# Nanobody substitutions against a bacterial cyclase

The target was a bacterial cyclase, possibly a single domain of it.

Target sequence: MVTLMVFHEVDDVAHWLASPKREELFGPLGIKVRAFRDPQGSNRVGVLVETPDMDTWHAALQTDQALAAMKHDGVRPDTILELTEG

Starting nanobody, numbered sequentially along the chain: QVQLVESGGGLVQAGDSLRLSCAASGRTFSIYAVAWFRQAPGKEREFVAAINWQTRIPYYADSVRGRFTISKDNAKNTVNLRMNSLKSEDTAIYYCAAIEGVGSRRFGDPENYDYWGQGTQVTVSS

This is the structural model for those sequences.
């Protein structure tokens, strides 16, 4: 298992937080995600990810399902930043 | 400094496929995203597609969605644009561009790109 952090902005934090799309996409792949938000109320959010390996993670993100989910959940793709465990 | 070199342009028939390549060199570790833009004579540069350098998540203009595929070859630091079902309106000079660093910058705005290639001509005859 590999741990990483993903940061990005969303159009609407409450909508993104409530969405089932992350669980639907990642659960079947053995990927666990935990959502975080900015306590100061900005549009910035974070996800702590546990994945079998980085290739599984990146492959999941390149699917039509993932692209549709990101659009539905208001993810701003030009804000995505990924950090791996040090 | 990041340098970008496009290749793969040419003359094709409507309905054909073509693959463009953008080779990145220099400080490639600082790249956030690479995009393709195109410019037809007498028109403004138009966003085509972008790819996030780390995650390889693609983003497409509506006009090319389903026909074009952007991908990254990590081993060669090369971003590819596979163009299927080409139409005469796809005729343009295609430019590769890169955003350096992080931040909330819209992929569709050419003013956000720090580095540009020289361009490669794609001509689609009917």
């Amino acid at each position: 298992m590999v741990t990483l952090m993903v940061f990005h902005e969303v159009d609407d934090v409450a909508h993104w937080l409530a969405s089932p799309k992350r669980e639907e996409l990642f659960g079947p792949l053995g990927i666990k995600v935990r959502a975080f938000r900015d306590p100061q109320g900005s549009n910035r959010v974070g996800v702590l990810v546990e994945t079998p390996d980085m290739d599984t993670w990146h492959a999941a993100l390149q699917t039509d399902q993932a692209l549709a989910a990101m659009k539905h959940d208001g993810v701003r793709p030009d804000t995505i930043l990924e950090l791996t465990e040090g | 400094q990041v340098q970008l070199v496009e290749s793969g342009g040419g003359l094709v028939q409507a309905g054909d496929s073509l693959r463009l390549s953008c080779a990145a060199s220099g400080r490639t570790f600082s790249i956030y995203a690479v995009a393709w833009f195109r410019q037809a004579p007498g028109k403004e540069r138009e966003f085509v597609a972008a790819i996030n350098w780390q995650t390889r998540i693609p983003y497409y203009a509506d006009s090319v969605r389903g026909r074009f595929t952007i991908s990254k070859d990590n081993a060669k630091n090369t971003v590819n644009l596979r163009m299927n079902s080409l139409k005469s309106e796809d005729t343009a000079i295609y430019y590769c561009a890169a955003i350096e660093g992080v931040g909330s910058r819209r992929f569709g705005d050419p003013e956000n790109y720090d580095y540009w290639g020289q361009g490669t001509q794609v001509t689609v005859s009917s």

All structures and binding outcomes here were predictions drawn from modelled interfaces, not measurements.

## CDR2 and CDR3 beside target Leu67 and Asp78

Variant 1 put leucine in place of binder Pro58 and serine in place of Gly103. It ranked lower than the baseline, the starting design. Pro58 had rested against target Leu67, and Gly103 had grazed target Asp78. The variant could not be placed reliably. Proline restricts a backbone and glycine frees it, so either substitution may have reshaped a loop.

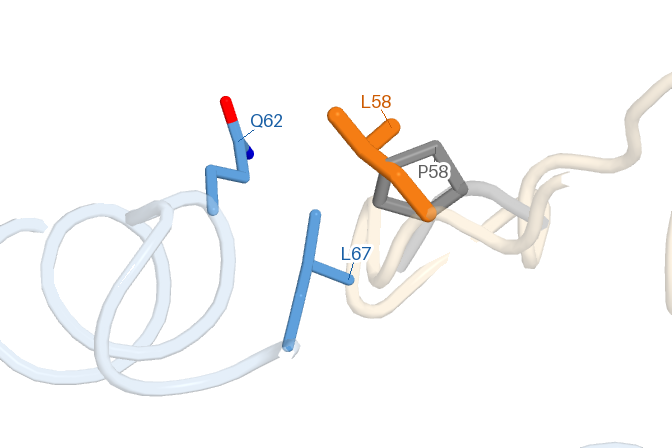
Leucine (orange) in place of binder Pro58 (gray), with target Gln62 and Leu67 (blue). Throughout, dashed lines are the polar contacts of just the one model drawn; a bond that most other predictions lack is treated as absent in the text.

Variant 2 had lysine in place of binder Pro58 and aspartate in place of Ser104. Predicted affinity fell, and no dependable binding mode emerged. Ser104 had lain at the edge of target Glu9, Asp78 and Thr79, so the two acids may have repelled the aspartate. Losing proline's contact with target Leu67 was another possible cause.

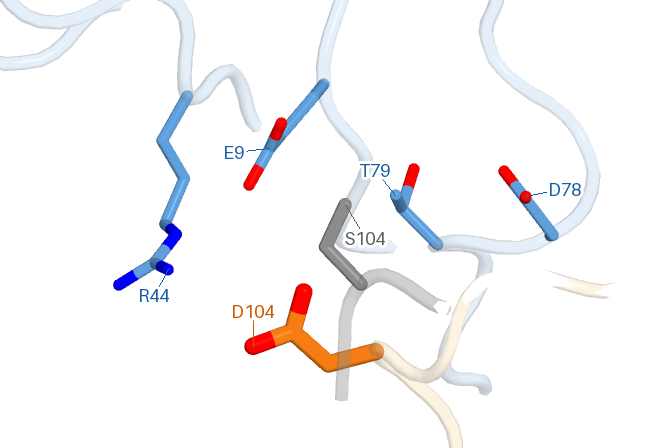
Aspartate in place of binder Ser104, with target Glu9, Arg44, Asp78 and Thr79.

With lysine in place of binder Arg106, variant 3 ranked about level with the baseline and was not kept. The backbone hydrogen bond from this position to target Asp78 faded to a light contact, and binder Arg56 lost its hydrogen bond and packing with target His58. These interactions apparently counted for little here.

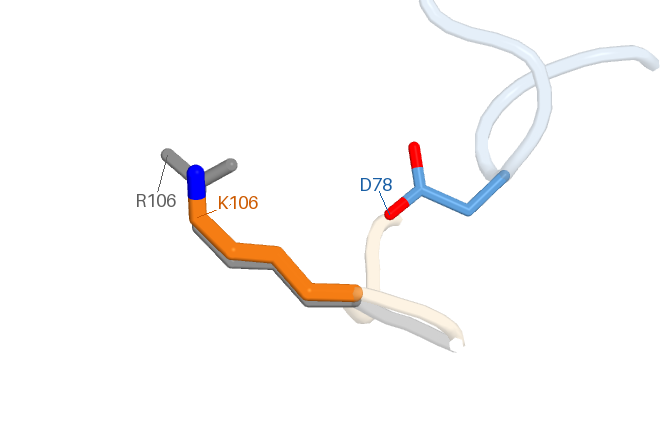
Lysine in place of binder Arg106, with target Asp78.

Variant 4 carried tyrosine in place of both binder Arg105 and Phe107. By the model, it was less likely to bind. Arg105 had only brushed target Asp78, whereas Phe107 had packed against target Pro77 and Asp78. An added hydroxyl might have fitted poorly there, but the variant's placement was uncertain and neither substitution was isolated.

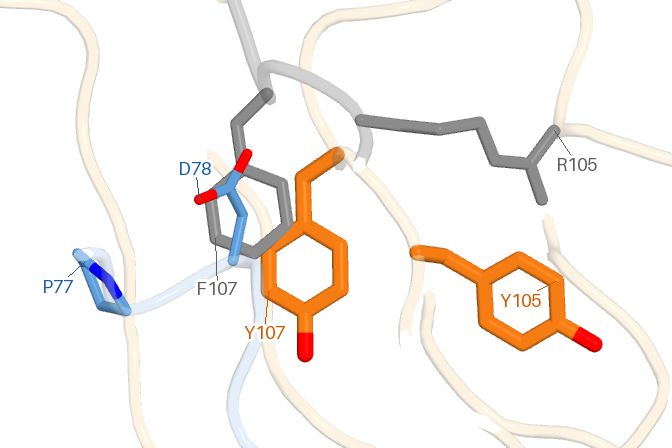
Tyrosines in place of binder Arg105 and Phe107, with target Pro77 and Asp78.

Glycine in place of binder Arg106, in variant 5, raised predicted affinity and set a new baseline. The hydrogen bond to target Asp78 survived, as it came from the backbone, and glycine may have let the loop make it with less strain. Binder Arg65 also came close to target Lys71, a pairing of like charges that was unlikely to explain the gain.

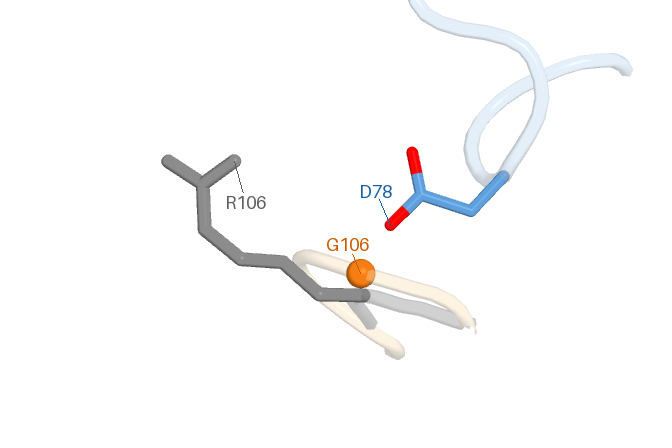
Glycine in place of binder Arg106, with target Asp78.

## Around target Ile80 and the neighbouring helices

Variant 6 introduced methionine in place of binder Tyr32 and histidine in place of Asn52. It was expected to be a stronger binder, and both were carried forward. Tyr32 had packed against target Asp78 and Ile80 and hydrogen-bonded to their backbones, while methionine only skimmed Asp78. However, where Asn52 had scarcely reached target Ile80, histidine packed against that loop residue and hydrogen-bonded to its backbone. Binder Arg65 also parted from target Lys71. These changes plausibly outweighed the lost tyrosine contacts, though the credit belonged to the pair.

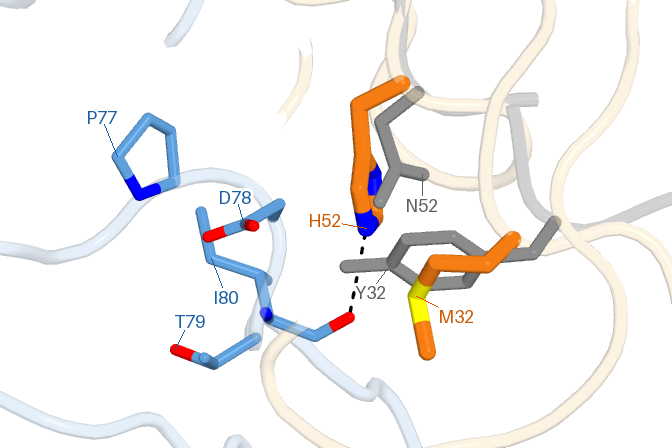
Methionine and histidine in place of binder Tyr32 and Asn52, with target Pro77, Asp78, Thr79 and Ile80.

In variant 7, valine stood in place of both binder Ile57 and Gly103. Predicted affinity fell sharply. Ile57 had nestled against target Leu61 and Met70, and Gly103 had lightly touched target Asp78 and Thr79. With no trustworthy structure for the variant, thinner hydrophobic packing at 57 and crowding at 103 both remained possible.

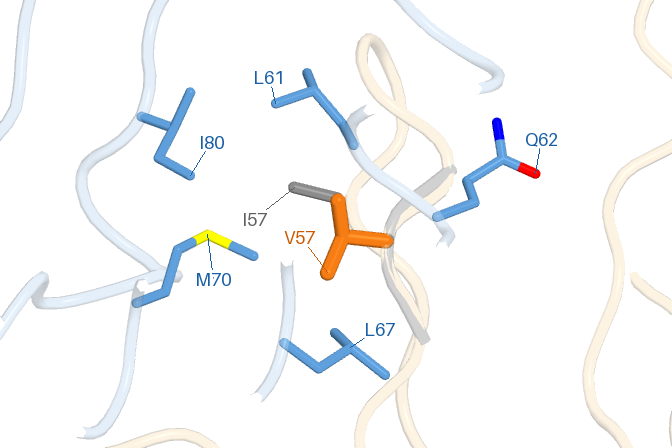
Valine in place of binder Ile57, laid onto the earlier design's pose, with target Leu61, Gln62, Leu67, Met70 and Ile80.

Variant 8 combined arginine in place of binder Gly103 with tyrosine in place of Phe107, and ranked far lower. Its position on the target was unresolved. Arginine may have been too bulky beside target Asp78 and Thr79, or tyrosine may have disturbed the ring's fit against target Pro77 and Asp78.

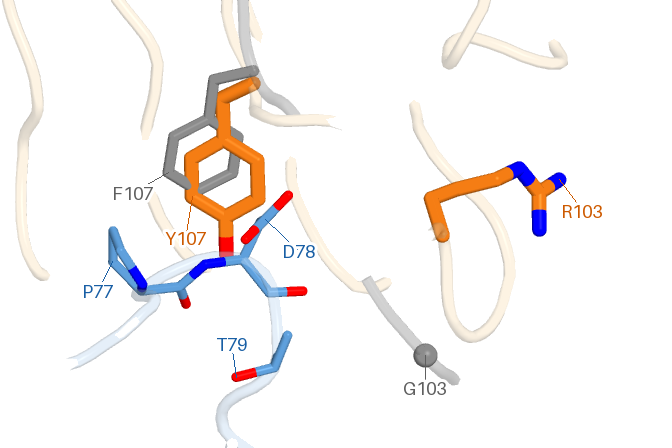
Arginine and tyrosine in place of binder Gly103 and Phe107, laid onto the earlier design's pose, with target Pro77, Asp78 and Thr79.

Variant 9 put glycine in place of binder Arg56 and leucine in place of Val102. The pair was predicted to strengthen binding and joined the baseline. Arg56 had only brushed target His58 and Gln62, and glycine still grazed Gln62. Valine's packing against target Leu81 gave way to light leucine contacts from Asp78 through Leu81. Meanwhile, binder Met32 settled against Leu81, and the backbones of binder Gly103 and Ser104 gained hydrogen bonds to target Asp78, Gly103 pairing with its main chain. The benefit may therefore have come through better-seated neighbours.

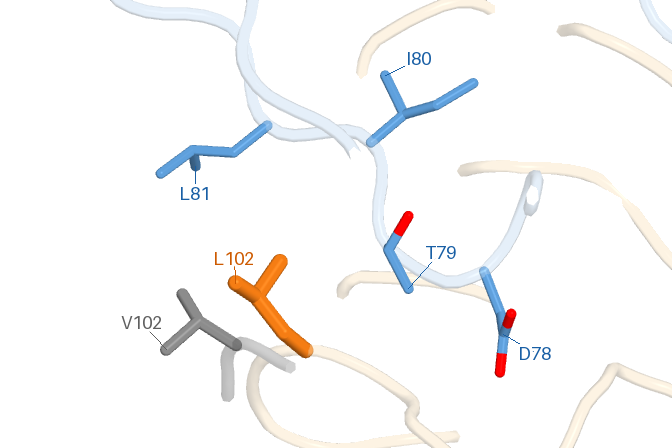
Leucine in place of binder Val102, with target Asp78, Thr79, Ile80 and Leu81.

With valine in place of binder Ile57 and methionine in place of Ile99, variant 10 was expected to be a much weaker binder. Valine still met target Leu61 and Met70, and position 99 still grazed target Asp78. Elsewhere, binder Met32 lost its packing against target Leu81, and binder Asn112 lost a hydrogen bond to Asp78. Either substitution could have unsettled the surrounding loops.

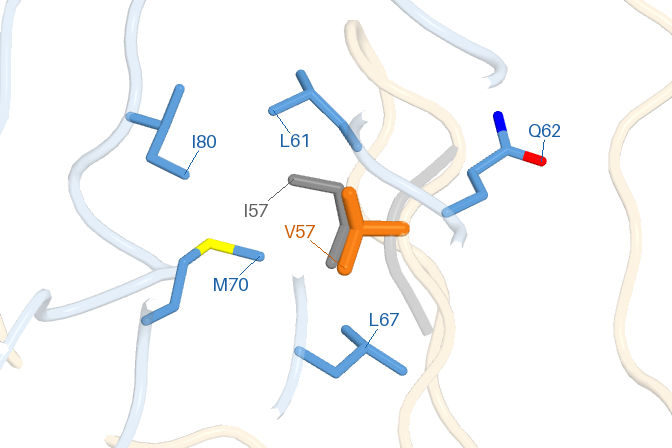
Valine in place of binder Ile57, with target Leu61, Gln62, Leu67, Met70 and Ile80.

Variant 11 had leucine in place of binder Ile99. It ranked higher and became the baseline. Both isomers made only marginal contact with target Asp78, so the contacts did not explain the gain. Moving the side chain's branch away from the backbone may have suited the shape of CDR3.

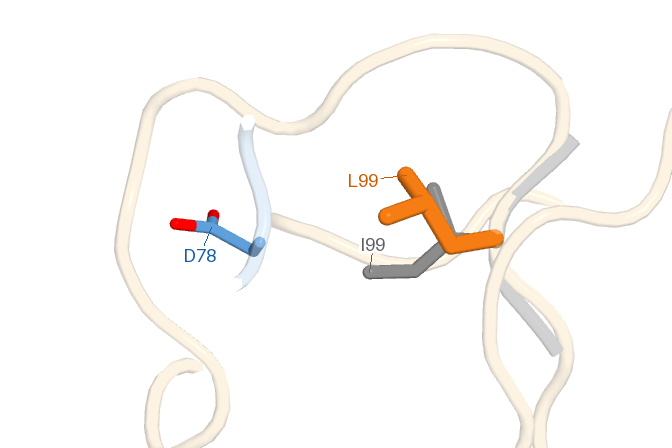
Leucine in place of binder Ile99, with target Asp78.

## CDR2 between target Leu61 and Glu82

Variant 12 carried arginine in place of both binder Thr55 and Gly106. By the model, it was far less likely to bind, and it found no convincing placement. Thr55 had packed against target Leu61 and Glu82, with its backbone hydrogen-bonded to target Gln62. Arginine may have overfilled that space, although the variant also gave up the previously favored glycine, whose backbone had bonded to target Asp78.

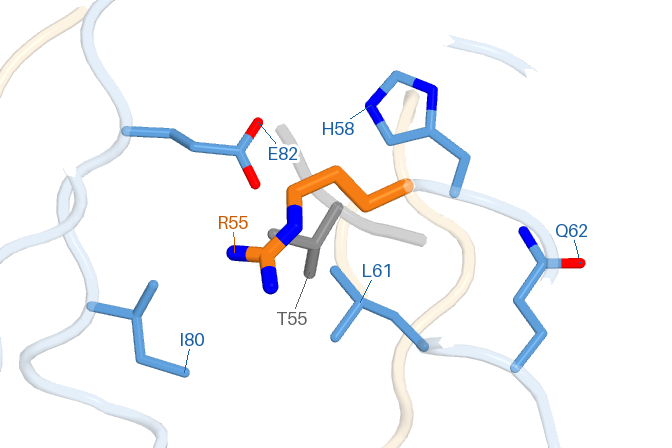
Arginine in place of binder Thr55, with target His58, Leu61, Gln62, Ile80 and Glu82.

Variant 13 paired isoleucine in place of binder Thr55 with arginine in place of Gly106. Predicted affinity fell steeply, and the complex was too uncertain to read. Isoleucine kept threonine's branching but brought a larger, nonpolar group toward target Glu82. Its effect could not be separated here from that of the arginine.

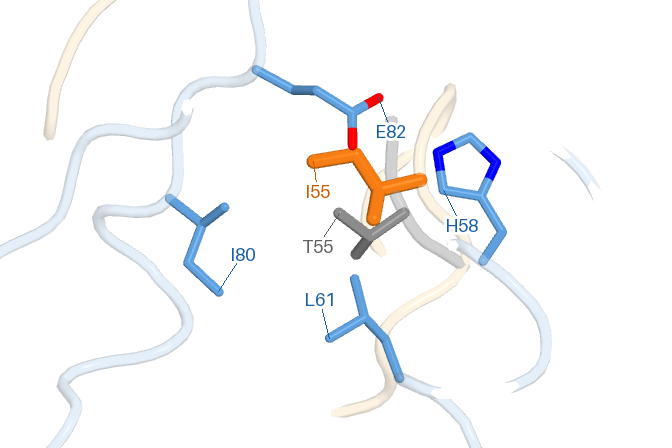
Isoleucine in place of binder Thr55, with target His58, Leu61, Ile80 and Glu82.

Aspartate in place of binder Gln54, in variant 14, was predicted to weaken binding greatly. Glutamine had packed against target Glu82 and hydrogen-bonded to that strand residue's backbone, while its own backbone bonded to target His58. Aspartate kept only a faint contact with His58, and the nanobody shifted. The side chain was probably too short, lacked the amide donor, and brought negative charge toward a glutamate.

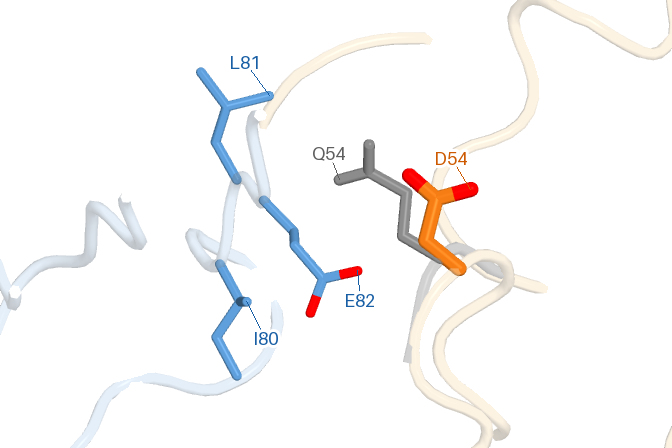
Aspartate in place of binder Gln54, with target Ile80, Leu81 and Glu82.

Variant 15 had isoleucine in place of binder Thr55 as its only substitution, and ranked far lower. The backbone bond to target Gln62 and the contact with Glu82 remained, but packing moved from target Leu61 to His58. Binder Gln54 lost its hydrogen bonds to target His58 and Glu82, and binder His52 stopped packing against target Ile80. The extra bulk seemed to displace these neighbours, and new contact between binder Tyr59 and target Pro77 did not compensate.

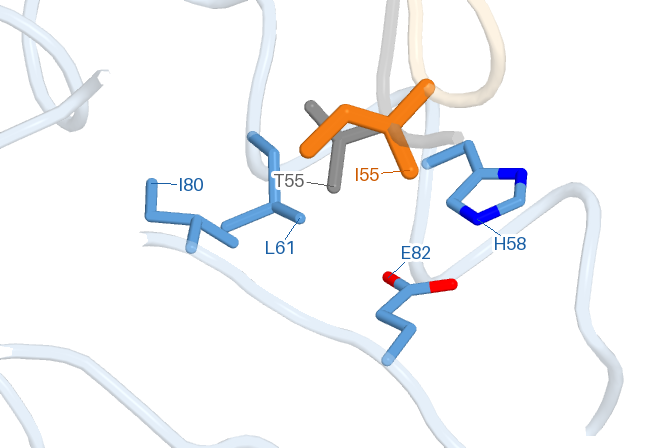
Isoleucine in place of binder Thr55, shown among target His58, Leu61, Ile80 and Glu82.

With leucine in place of binder Thr55, variant 16 was expected to be a far weaker binder. Leucine retained threonine's interactions with target Leu61, Gln62 and Glu82 and added packing against Ile80, while binder Tyr59 reached target Pro77. The contacts did not account for the loss. Taken with isoleucine, the result suggested a preference for threonine's small size or its hydroxyl.

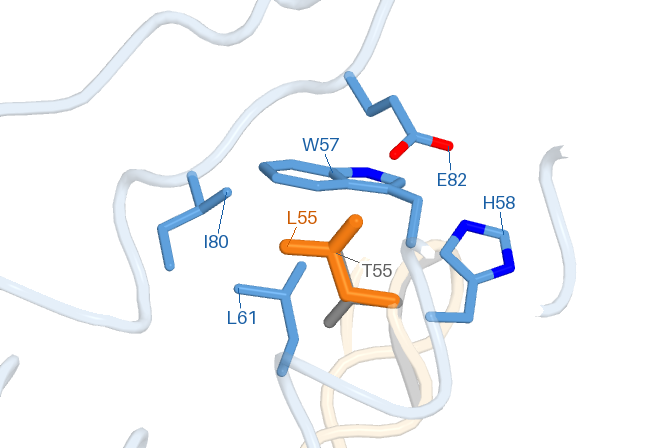
Leucine in place of binder Thr55, with target Trp57, His58, Leu61, Ile80 and Glu82.

## Along the target from Pro77 to Glu82

Variant 17 put histidine in place of binder Phe107, and predicted affinity fell. The smaller, more polar ring still lay against target Pro77 but no longer packed against Asp78. Although binder Tyr59 gained contact with Pro77, this helical patch seemed to prefer phenylalanine's broader nonpolar face.

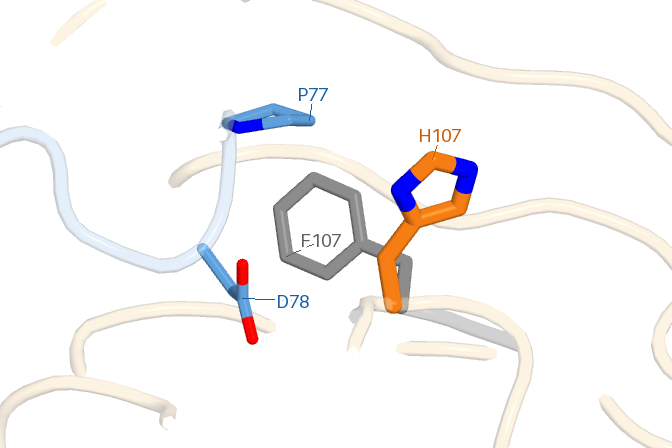
Histidine in place of binder Phe107, with target Pro77 and Asp78.

Variant 18 introduced phenylalanine in place of binder Leu102 and tryptophan in place of Ser104. The model made it much less likely to bind. Phenylalanine packed against target Leu81, which leucine had only brushed. Tryptophan covered target Arg76, Asp78 and Thr79 and hydrogen-bonded to Asp78, as serine's backbone had. Binder Tyr59 also met target Pro77, and the backbone of binder Arg105 bonded to Asp78. Yet binder Gly103 and Asn112 lost their hydrogen bonds to that aspartate, suggesting that the existing polar network mattered more than added surface.

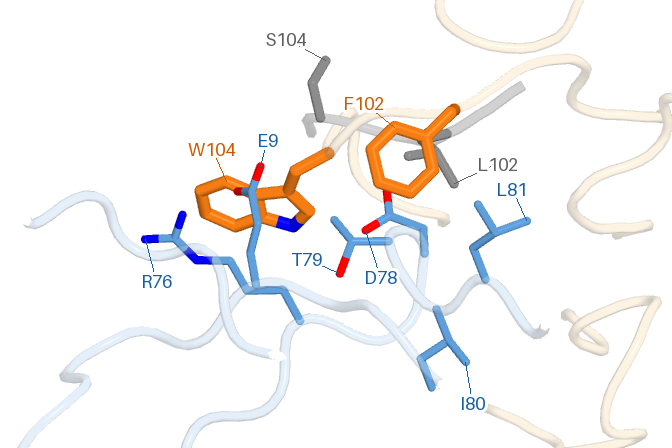
Phenylalanine and tryptophan in place of binder Leu102 and Ser104, with target Glu9, Arg76 and Asp78 through Leu81.

Variant 19 had glutamine in place of binder Thr55 and tyrosine in place of Leu99. It ranked far lower and yielded no reliable complex. Glutamine may have been too long for threonine's space between target Leu61 and Glu82, or tyrosine may have distorted CDR3 where leucine had skimmed target Asp78.

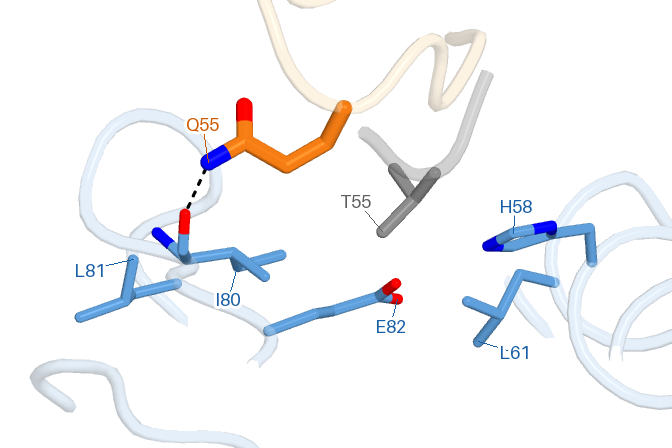
Glutamine in place of binder Thr55, with target His58, Leu61, Ile80, Leu81 and Glu82.

## The whole interface

Variant 11 was the best design overall, ranking far higher than the start with a confidently predicted interface. It carried the substituted residues Met32, His52, Gly56, Leu99, Leu102 and Gly106.

Final sequence: QVQLVESGGGLVQAGDSLRLSCAASGRTFSIMAVAWFRQAPGKEREFVAAIHWQTGIPYYADSVRGRFTISKDNAKNTVNLRMNSLKSEDTAIYYCAALEGLGSRGFGDPENYDYWGQGTQVTVSS

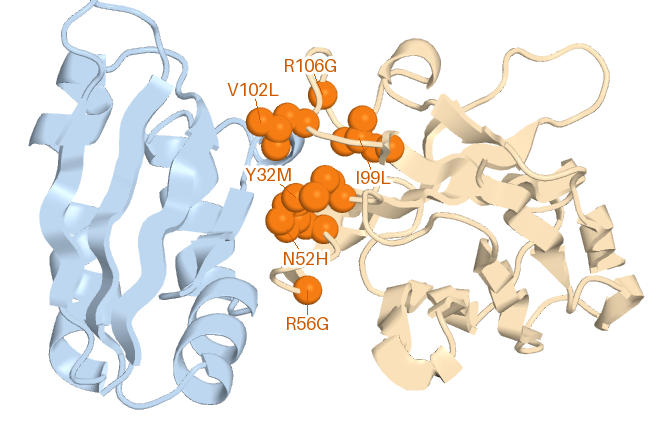
The final complex, with the target pale blue, the binder pale orange and side chains that differ from the start as orange spheres.

The predictions favored a binder that surrounded target Asp78 with hydrogen bonds, from Asn112 and the backbones of small CDR3 residues: Gly103, Ser104 and Gly106. They also favored a nonpolar aromatic ring at binder 107, over target Pro77 and Asp78, and leucine over isoleucine at binder 99.

In CDR2, the preferred arrangement had the polar side chains of His52 and Gln54 bonding to the target backbone at Ile80 and Glu82, and compact Thr55 between target Leu61 and Glu82. Nonpolar binder residues completed the interface: Ile57 against target Leu61 and Met70, Pro58 against target Gln62, and CDR1's Met32 against target Leu81. Binder positions 32, 52, 56–58 and 102–104 were changed only in pairs, so their individual preferences remained tentative.

The predictions argued against larger side chains at binder 55, aspartate at 54 and histidine at 107. Less directly, they disfavored shortening Ile57, replacing Pro58 or Gly103, and placing large aromatics at both 102 and 104. Extra contacts alone did not ensure higher predicted affinity.